Researcher: This site on a DUF6922 domain-containing protein from the Patescibacteria group mixes aromatic and aliphatic side chains with lysines and an arginine. A minibinder has to cover the greasy surface while accommodating those charges.

Target: MIPKNLQGVLWSVGIDKLDLQKDKAYIINQVLAYGTWGQLKWLFRVYSKKEIKKIFVEKPQKDYVFPSFNFVKNFLLDLNHTSLNPAKYVKTFPRNLG

Starting binder: MKSEFDEDDYESILKLFKFFEELMDKLVEKFSDAILKYFKTGEIDPELEKEFEEAANSIIEELYKQYGMTENMMVTLLEEKIEKLLKENQ

Co-folded model of the target and the binder:
């Protein structure tokens, strides 16, 4: 079962309708981009780092600001030496508006 | 479901999480008496409150600058450590 506290980051679909395997890409992408600390820990407990890497690399979503993209890519997933196009991940509007 | 046979990947991410958690544990430990008093009585020394806020914000800013951790991750990590302190002192 997916913990109910994930509804705050999985806003497109009710928790009772989500499936860990069928909706893996959605769950991984949303938690990596928007998750709390506890939700991030849950994510790595449920999916292997290899699975998370695969989704992150193969199914990018434009949900990040550049610092959080860097955090996920280089510190969480150890993809420091992998060339990824930031334009596929980073939203076009500035976080600080200044 | 994620299984324990991926132990090397899991251990590497646990080590990273432990690093960030220990930073917040040290912050909470330093101010633990003031935090406990606040949750029991609703009172906190204004100077200790200011010192805590400054220390927490300094760590949050540094983690954002150095690692790109989101404020949501850092604040909820800090809240988790405060909840742990409160439960251990019931």
């Amino acid at each position: 079962m997916i913990p109910k506290n994930l509804q705050g980051v999985l806003w497109s679909v009710g928790i009772d309708k989500l499936d860990l395997q069928k909706d893996k890409a959605y769950i991984i992408n949303q938690v990596l981009a928007y998750g709390t600390w506890g939700q991030l820990k849950w994510l790595f407990r449920v999916y292997s780092k290899k699975e998370i890497k695969k989704i992150f690399v193969e199914k990018p979503q434009k949900d990040y600001v550049f610092p959080s993209f860097n955090f996920v890519k280089n510190f969480l997933l150890d993809l420091n030496h992998t060339s990824l196009n930031p334009a596929k991940y980073v939203k076009t509007f500035p976080r600080n508006l200044g | 479901m994620k299984s324990e046979f991926d132990e090397d990947d899991y251990e590497s991410i646990l080590k990273l999480f432990k690093f960030f958690e220990e930073l917040m544990d040290k912050l909470v430990e330093k101010f633990s008496d003031a935090i406990l008093k606040y949750f029991k009585t609703g009172e906190i020394d204004p100077e200790l409150e200011k010192e805590f806020e400054e220390a927490a914000n300094s760590i949050i800013e540094e983690l954002y600058k150095q690692y790109g951790m989101t404020e949501n991750m850092m604040v909820t990590l800090l809240e988790e450590k405060i909840e742990k302190l409160l439960k251990e002192n019931q």

What happens with tyrosine 67 to tryptophan in binder helix 2, plus leucine 77 to valine in helix 3?

Modeller: All structures and binding outcomes here are computed, with none measured in a laboratory. This variant is a far poorer predicted binder. Tyr67 lies against target Phe71 and Phe75, and Leu77 against target Trp37. The larger ring may crowd its site, or valine may fall short, but the variant has no reliable placement to inspect.

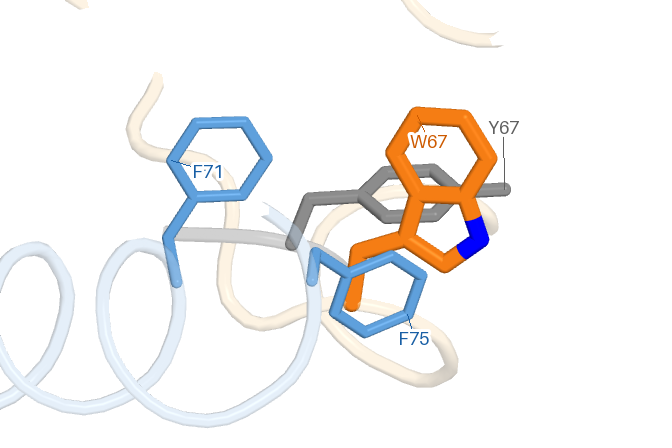
Tyrosine 67 to tryptophan beside target Phe71 and Phe75, with the old side chain gray, the new orange and the target blue. The close-ups each come from a single predicted structure, whose polar contacts are dashed; the description keeps to bonds found in a majority of the models.

Researcher: And phenylalanine 20 to tyrosine in helix 1, with glycine 68 to asparagine in a loop?

Modeller: Predicted affinity decreases sharply, and the docking becomes uncertain. Phe20 meets target Trp37 and Phe71, where a hydroxyl could be costly to bury. Gly68 only grazes the target, though the loop may need its flexibility.

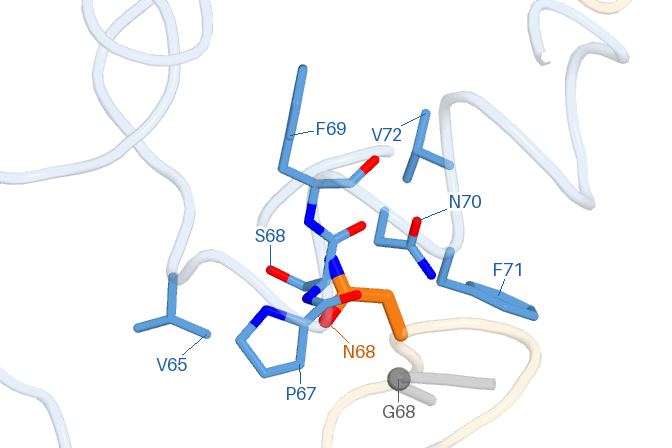
Glycine 68 to asparagine, overlaid on the earlier pose near target Pro67, Ser68 and Phe71.

Researcher: Phenylalanine 17 to leucine in helix 1, with asparagine 72 to aspartate in helix 3?

Modeller: The modelled interface deteriorates severely, leaving no dependable pose. Phe17 nestles among target Trp37, Leu40, Lys41 and Phe44, a space leucine may underfill. Asn72 hydrogen-bonds to the backbone of target Tyr34, and aspartate lacks its donor group.

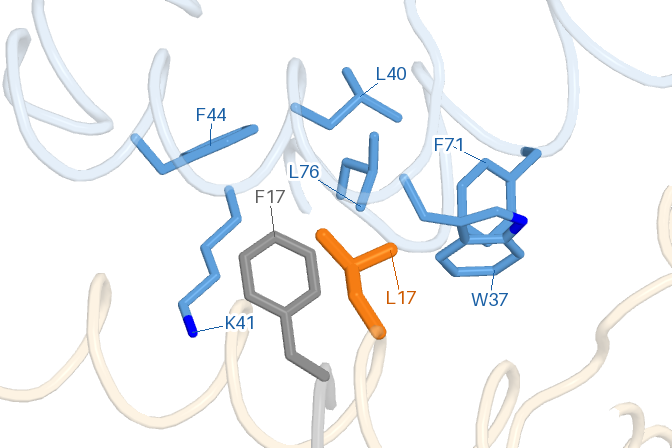
Phenylalanine 17 to leucine among target Trp37, Leu40, Lys41 and Phe44.

Researcher: What about tyrosine 64 to phenylalanine in helix 2, alongside leucine 77 to valine?

Modeller: The pair is predicted to destabilize the complex greatly, obscuring any new contacts. Tyr64, which rests on target Pro67, loses only its hydroxyl. Valine's shorter reach toward target Trp37 is a recurring suspect, though it is never tested alone.

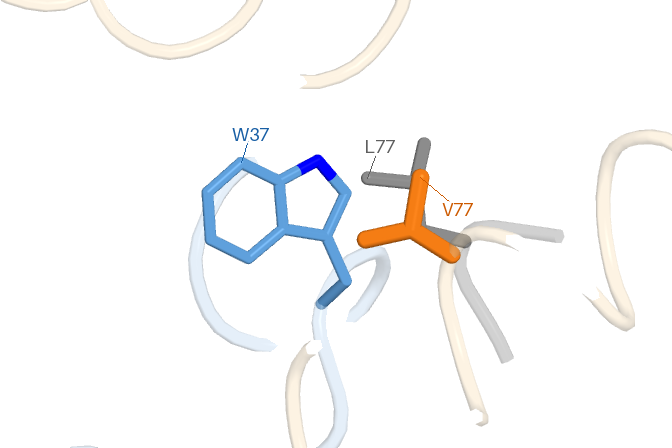
Leucine 77 to valine beside target Trp37.

Researcher: Aspartate 9 to serine in helix 1, and tyrosine 67 to leucine?

Modeller: This is a much poorer predicted binder, with no settled position. Serine removes a negative charge beside target Lys49, while leucine gives up the ring facing target Phe71 and Phe75. Either loss could matter.

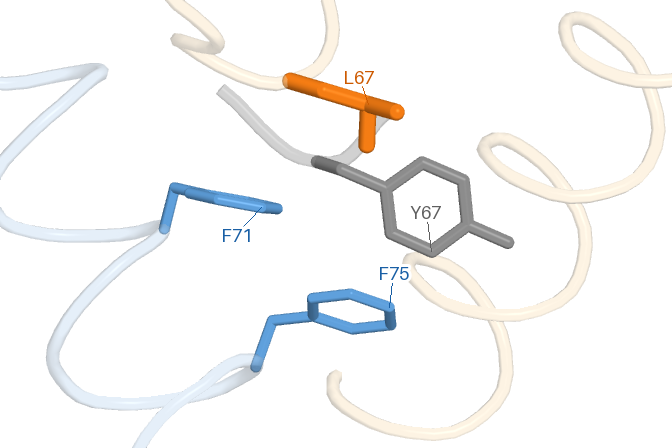
Tyrosine 67 to leucine near target Phe71 and Phe75.

Researcher: Suppose phenylalanine 17 to tyrosine accompanies asparagine 72 to aspartate?

Modeller: Predicted affinity decreases steeply, and the pose is unreliable. Tyrosine keeps the ring but brings a hydroxyl toward the nonpolar patch around target Leu40 and Phe44. However, the shared aspartate could account for both position 17 results.

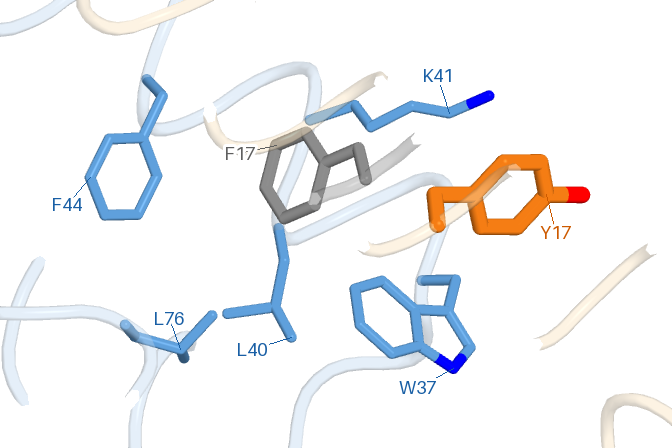
Phenylalanine 17 to tyrosine near target Trp37, Leu40, Lys41 and Phe44.

Researcher: Isoleucine 13 to valine in helix 1, with asparagine 72 to glycine?

Modeller: The modelled interface deteriorates greatly, with no clear docking. Valine trims the side chain touching target Phe44 and Leu76. Glycine removes the amide that bonds to target Tyr34 and may loosen helix 3. The starting sequence remains the working design.

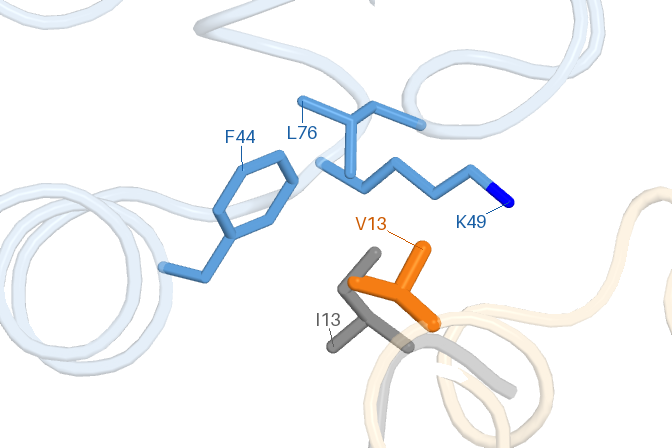
Isoleucine 13 to valine beside target Phe44, Lys49 and Leu76.

Researcher: How about leucine 23 to lysine in helix 1, with leucine 48 to isoleucine in helix 2?

Modeller: That gives a far better predicted binder, which becomes the working design. Neither position touches the target consistently, before or after, so contacts don't explain the gain. An effect on how the binder's helices sit together is possible.

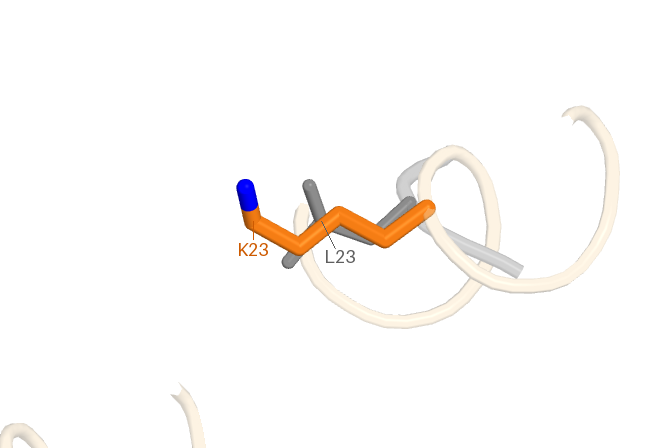
Leucine 23 to lysine, with no target residue close enough to draw.

Researcher: On that background, glutamate 21 to serine in helix 1, and leucine 77 to isoleucine?

Modeller: Predicted affinity decreases dramatically, and the placement is doubtful. Glu21 lies against target Trp37, hydrogen-bonds to it and forms a salt bridge with target Lys41. Serine is short and uncharged, while isoleucine's branching may alter the binder's other packing against that tryptophan.

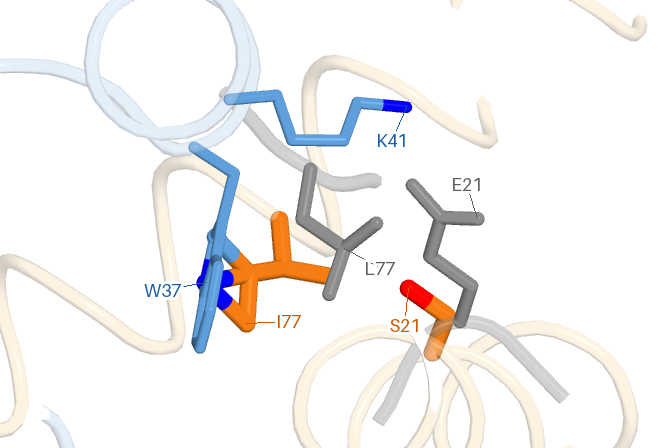
Glutamate 21 to serine and leucine 77 to isoleucine near target Trp37 and Lys41.

Researcher: Tyrosine 10 to phenylalanine in helix 1, together with glutamate 21 to proline?

Modeller: These are predicted to destabilize the complex severely, and no trustworthy pose emerges. Tyr10, now against target Phe44, keeps its ring. Proline removes the carboxylate serving target Trp37 and Lys41 and could kink the helix.

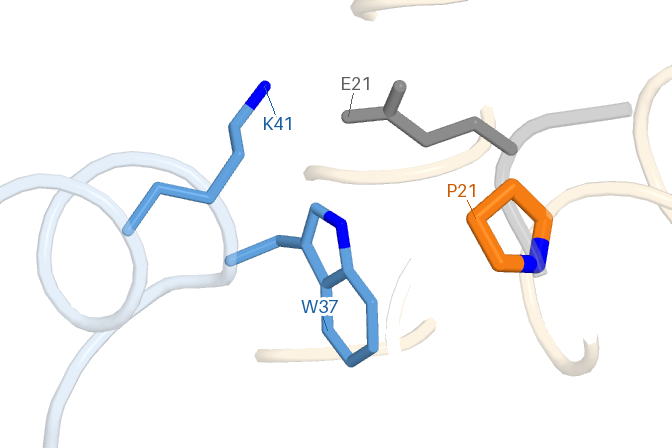
Glutamate 21 to proline beside target Trp37 and Lys41.

Researcher: And glutamate 21 to aspartate, with tyrosine 67 to threonine?

Modeller: The result is a far poorer predicted binder whose orientation is unresolved. Aspartate keeps the charge but may not reach both target Trp37 and Lys41. Threonine offers little surface to cover target Phe71 and Phe75.

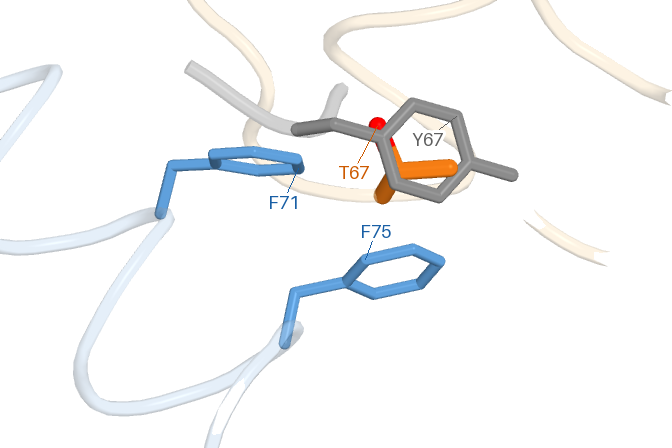
Tyrosine 67 to threonine near target Phe71 and Phe75.

Researcher: Leucine 16 to isoleucine in helix 1, plus glutamate 21 to arginine?

Modeller: The modelled interface deteriorates sharply, and new contacts can't be assigned. Isoleucine reshapes a side chain that touches target Phe75. Arginine reverses the charge facing target Lys41, plausibly turning attraction into repulsion.

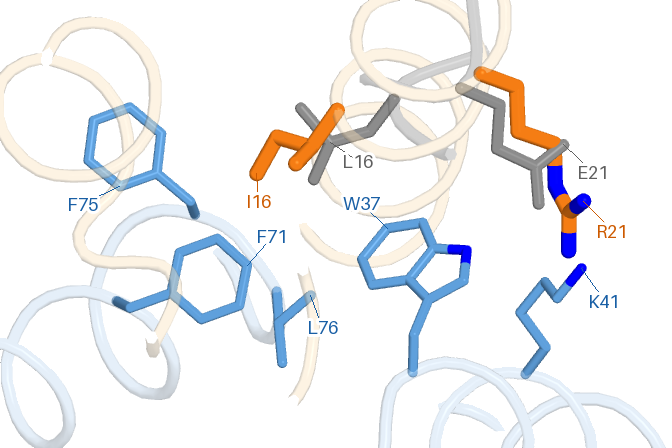
Glutamate 21 to arginine and leucine 16 to isoleucine, overlaid on the earlier pose near target Trp37, Lys41 and Phe75.

Researcher: Phenylalanine 20 to histidine, with glutamate 80 to phenylalanine in helix 3?

Modeller: Predicted affinity decreases greatly, without a credible docking. Histidine puts a more polar ring where Phe20 meets target Trp37 and Phe71. Replacing Glu80 also removes the other salt bridge to target Lys41.

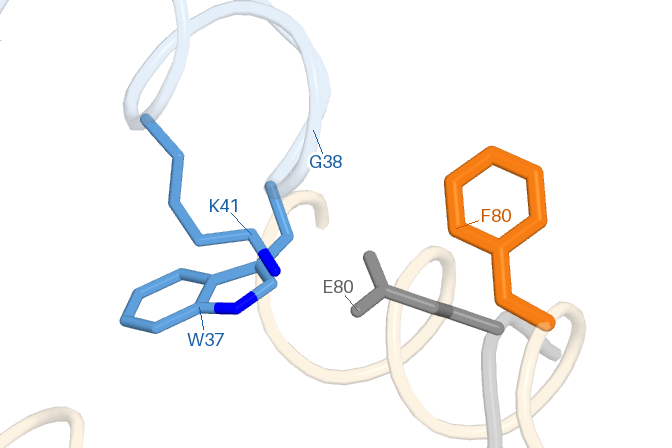
Glutamate 80 to phenylalanine, overlaid on the earlier pose near target Trp37, Gly38 and Lys41.

Researcher: What about phenylalanine 5 to asparagine in helix 1, and lysine 81 to arginine in helix 3?

Modeller: They are predicted to stabilize the complex, and both join the working design. The contacts don't show why. Position 5 has no persistent target partner in either form, and Arg81, unlike the lysine, brings positive charge close to target Lys41. Binder Ser12 also loses its hydrogen bond to target Lys49, and Leu16 its contact with target Phe75.

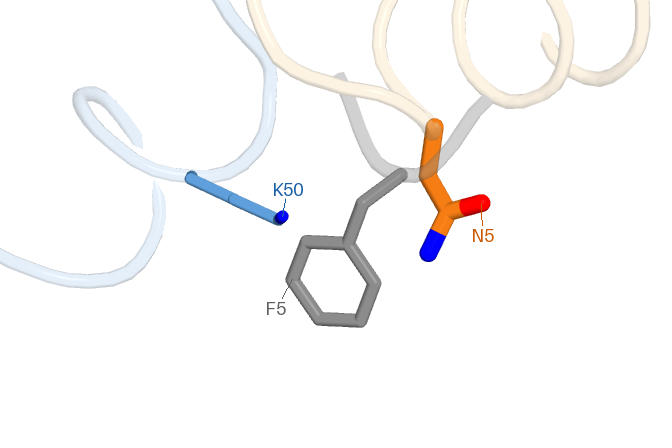
Phenylalanine 5 to asparagine near target Lys50.

Researcher: From there, leucine 16 to phenylalanine and glutamate 21 to valine?

Modeller: That makes a much poorer predicted binder, with an uncertain pose. Leu16 now touches target Leu76, where a ring may be too bulky. Valine can supply neither the hydrogen bond to target Trp37 nor the salt bridge to target Lys41.

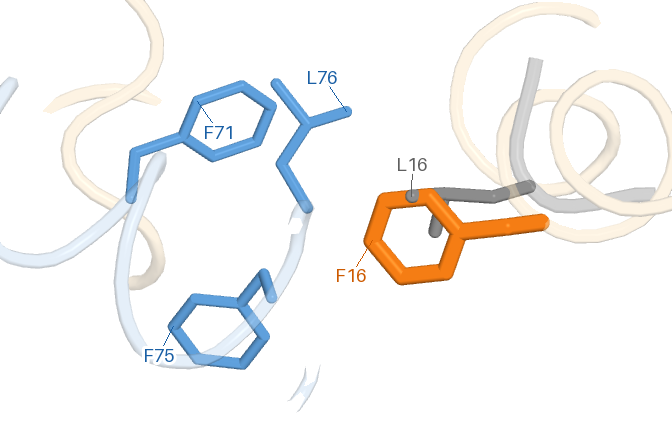
Leucine 16 to phenylalanine near target Phe71, Phe75 and Leu76.

Researcher: Asparagine 72 to phenylalanine and glutamate 79 to aspartate, both in helix 3?

Modeller: The modelled interface deteriorates greatly. Phe72 keeps the asparagine's contact with target Thr36 and adds target Gly35, but loses the hydrogen bond to target Tyr34's backbone. Glu79 touches target Leu6 and bonds to target Gly8's backbone, whereas the shorter aspartate holds neither. The added packing apparently cannot offset these losses.

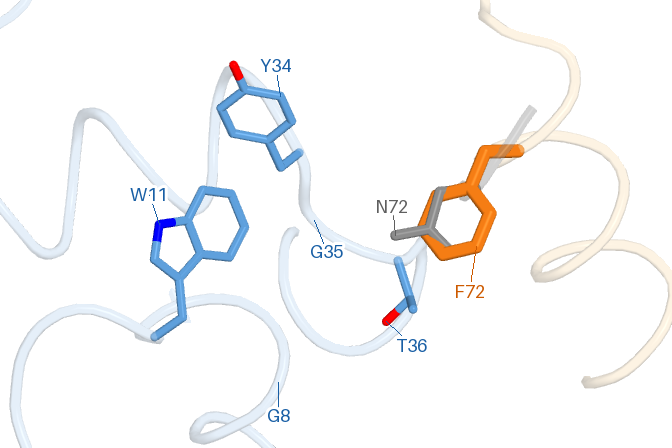
Asparagine 72 to phenylalanine near target Tyr34, Gly35 and Thr36.

Researcher: Which design comes out best overall?

Modeller: The one carrying Asn5, Lys23, Ile48 and Arg81. It is a far better predicted binder than the start, with a confidently modelled interface.

Final binder: MKSENDEDDYESILKLFKFFEEKMDKLVEKFSDAILKYFKTGEIDPEIEKEFEEAANSIIEELYKQYGMTENMMVTLLEERIEKLLKENQ

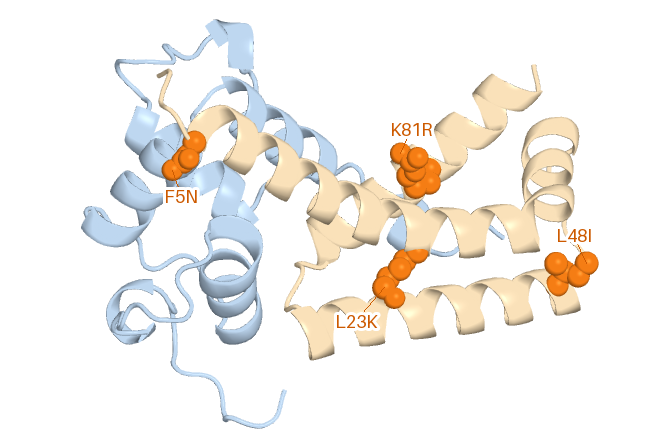
The final complex, with the target pale blue, the binder pale orange and side chains that differ from the start as orange spheres.

Researcher: So what does this target want from a binder?

Modeller: Because mutations come in pairs, individual preferences are inferences. The predictions favor binder aromatics at 17, 20 and 67 against target Trp37, Phe44, Phe71 and Phe75, supported by Tyr10, Tyr64 and nonpolar Ile13, Leu16, Met69, Met73 and Leu77. They favor glutamates at 21 and 80 for target Lys41, and backbone hydrogen bonds from binder Asn72, Thr76 and Glu79 to the target.

They disfavor resizing the packed side chains, making Phe17 or Phe20 more polar, and replacing Glu21 or Asn72. The predicted gains come from changing positions outside those contacts while leaving the central side chains intact.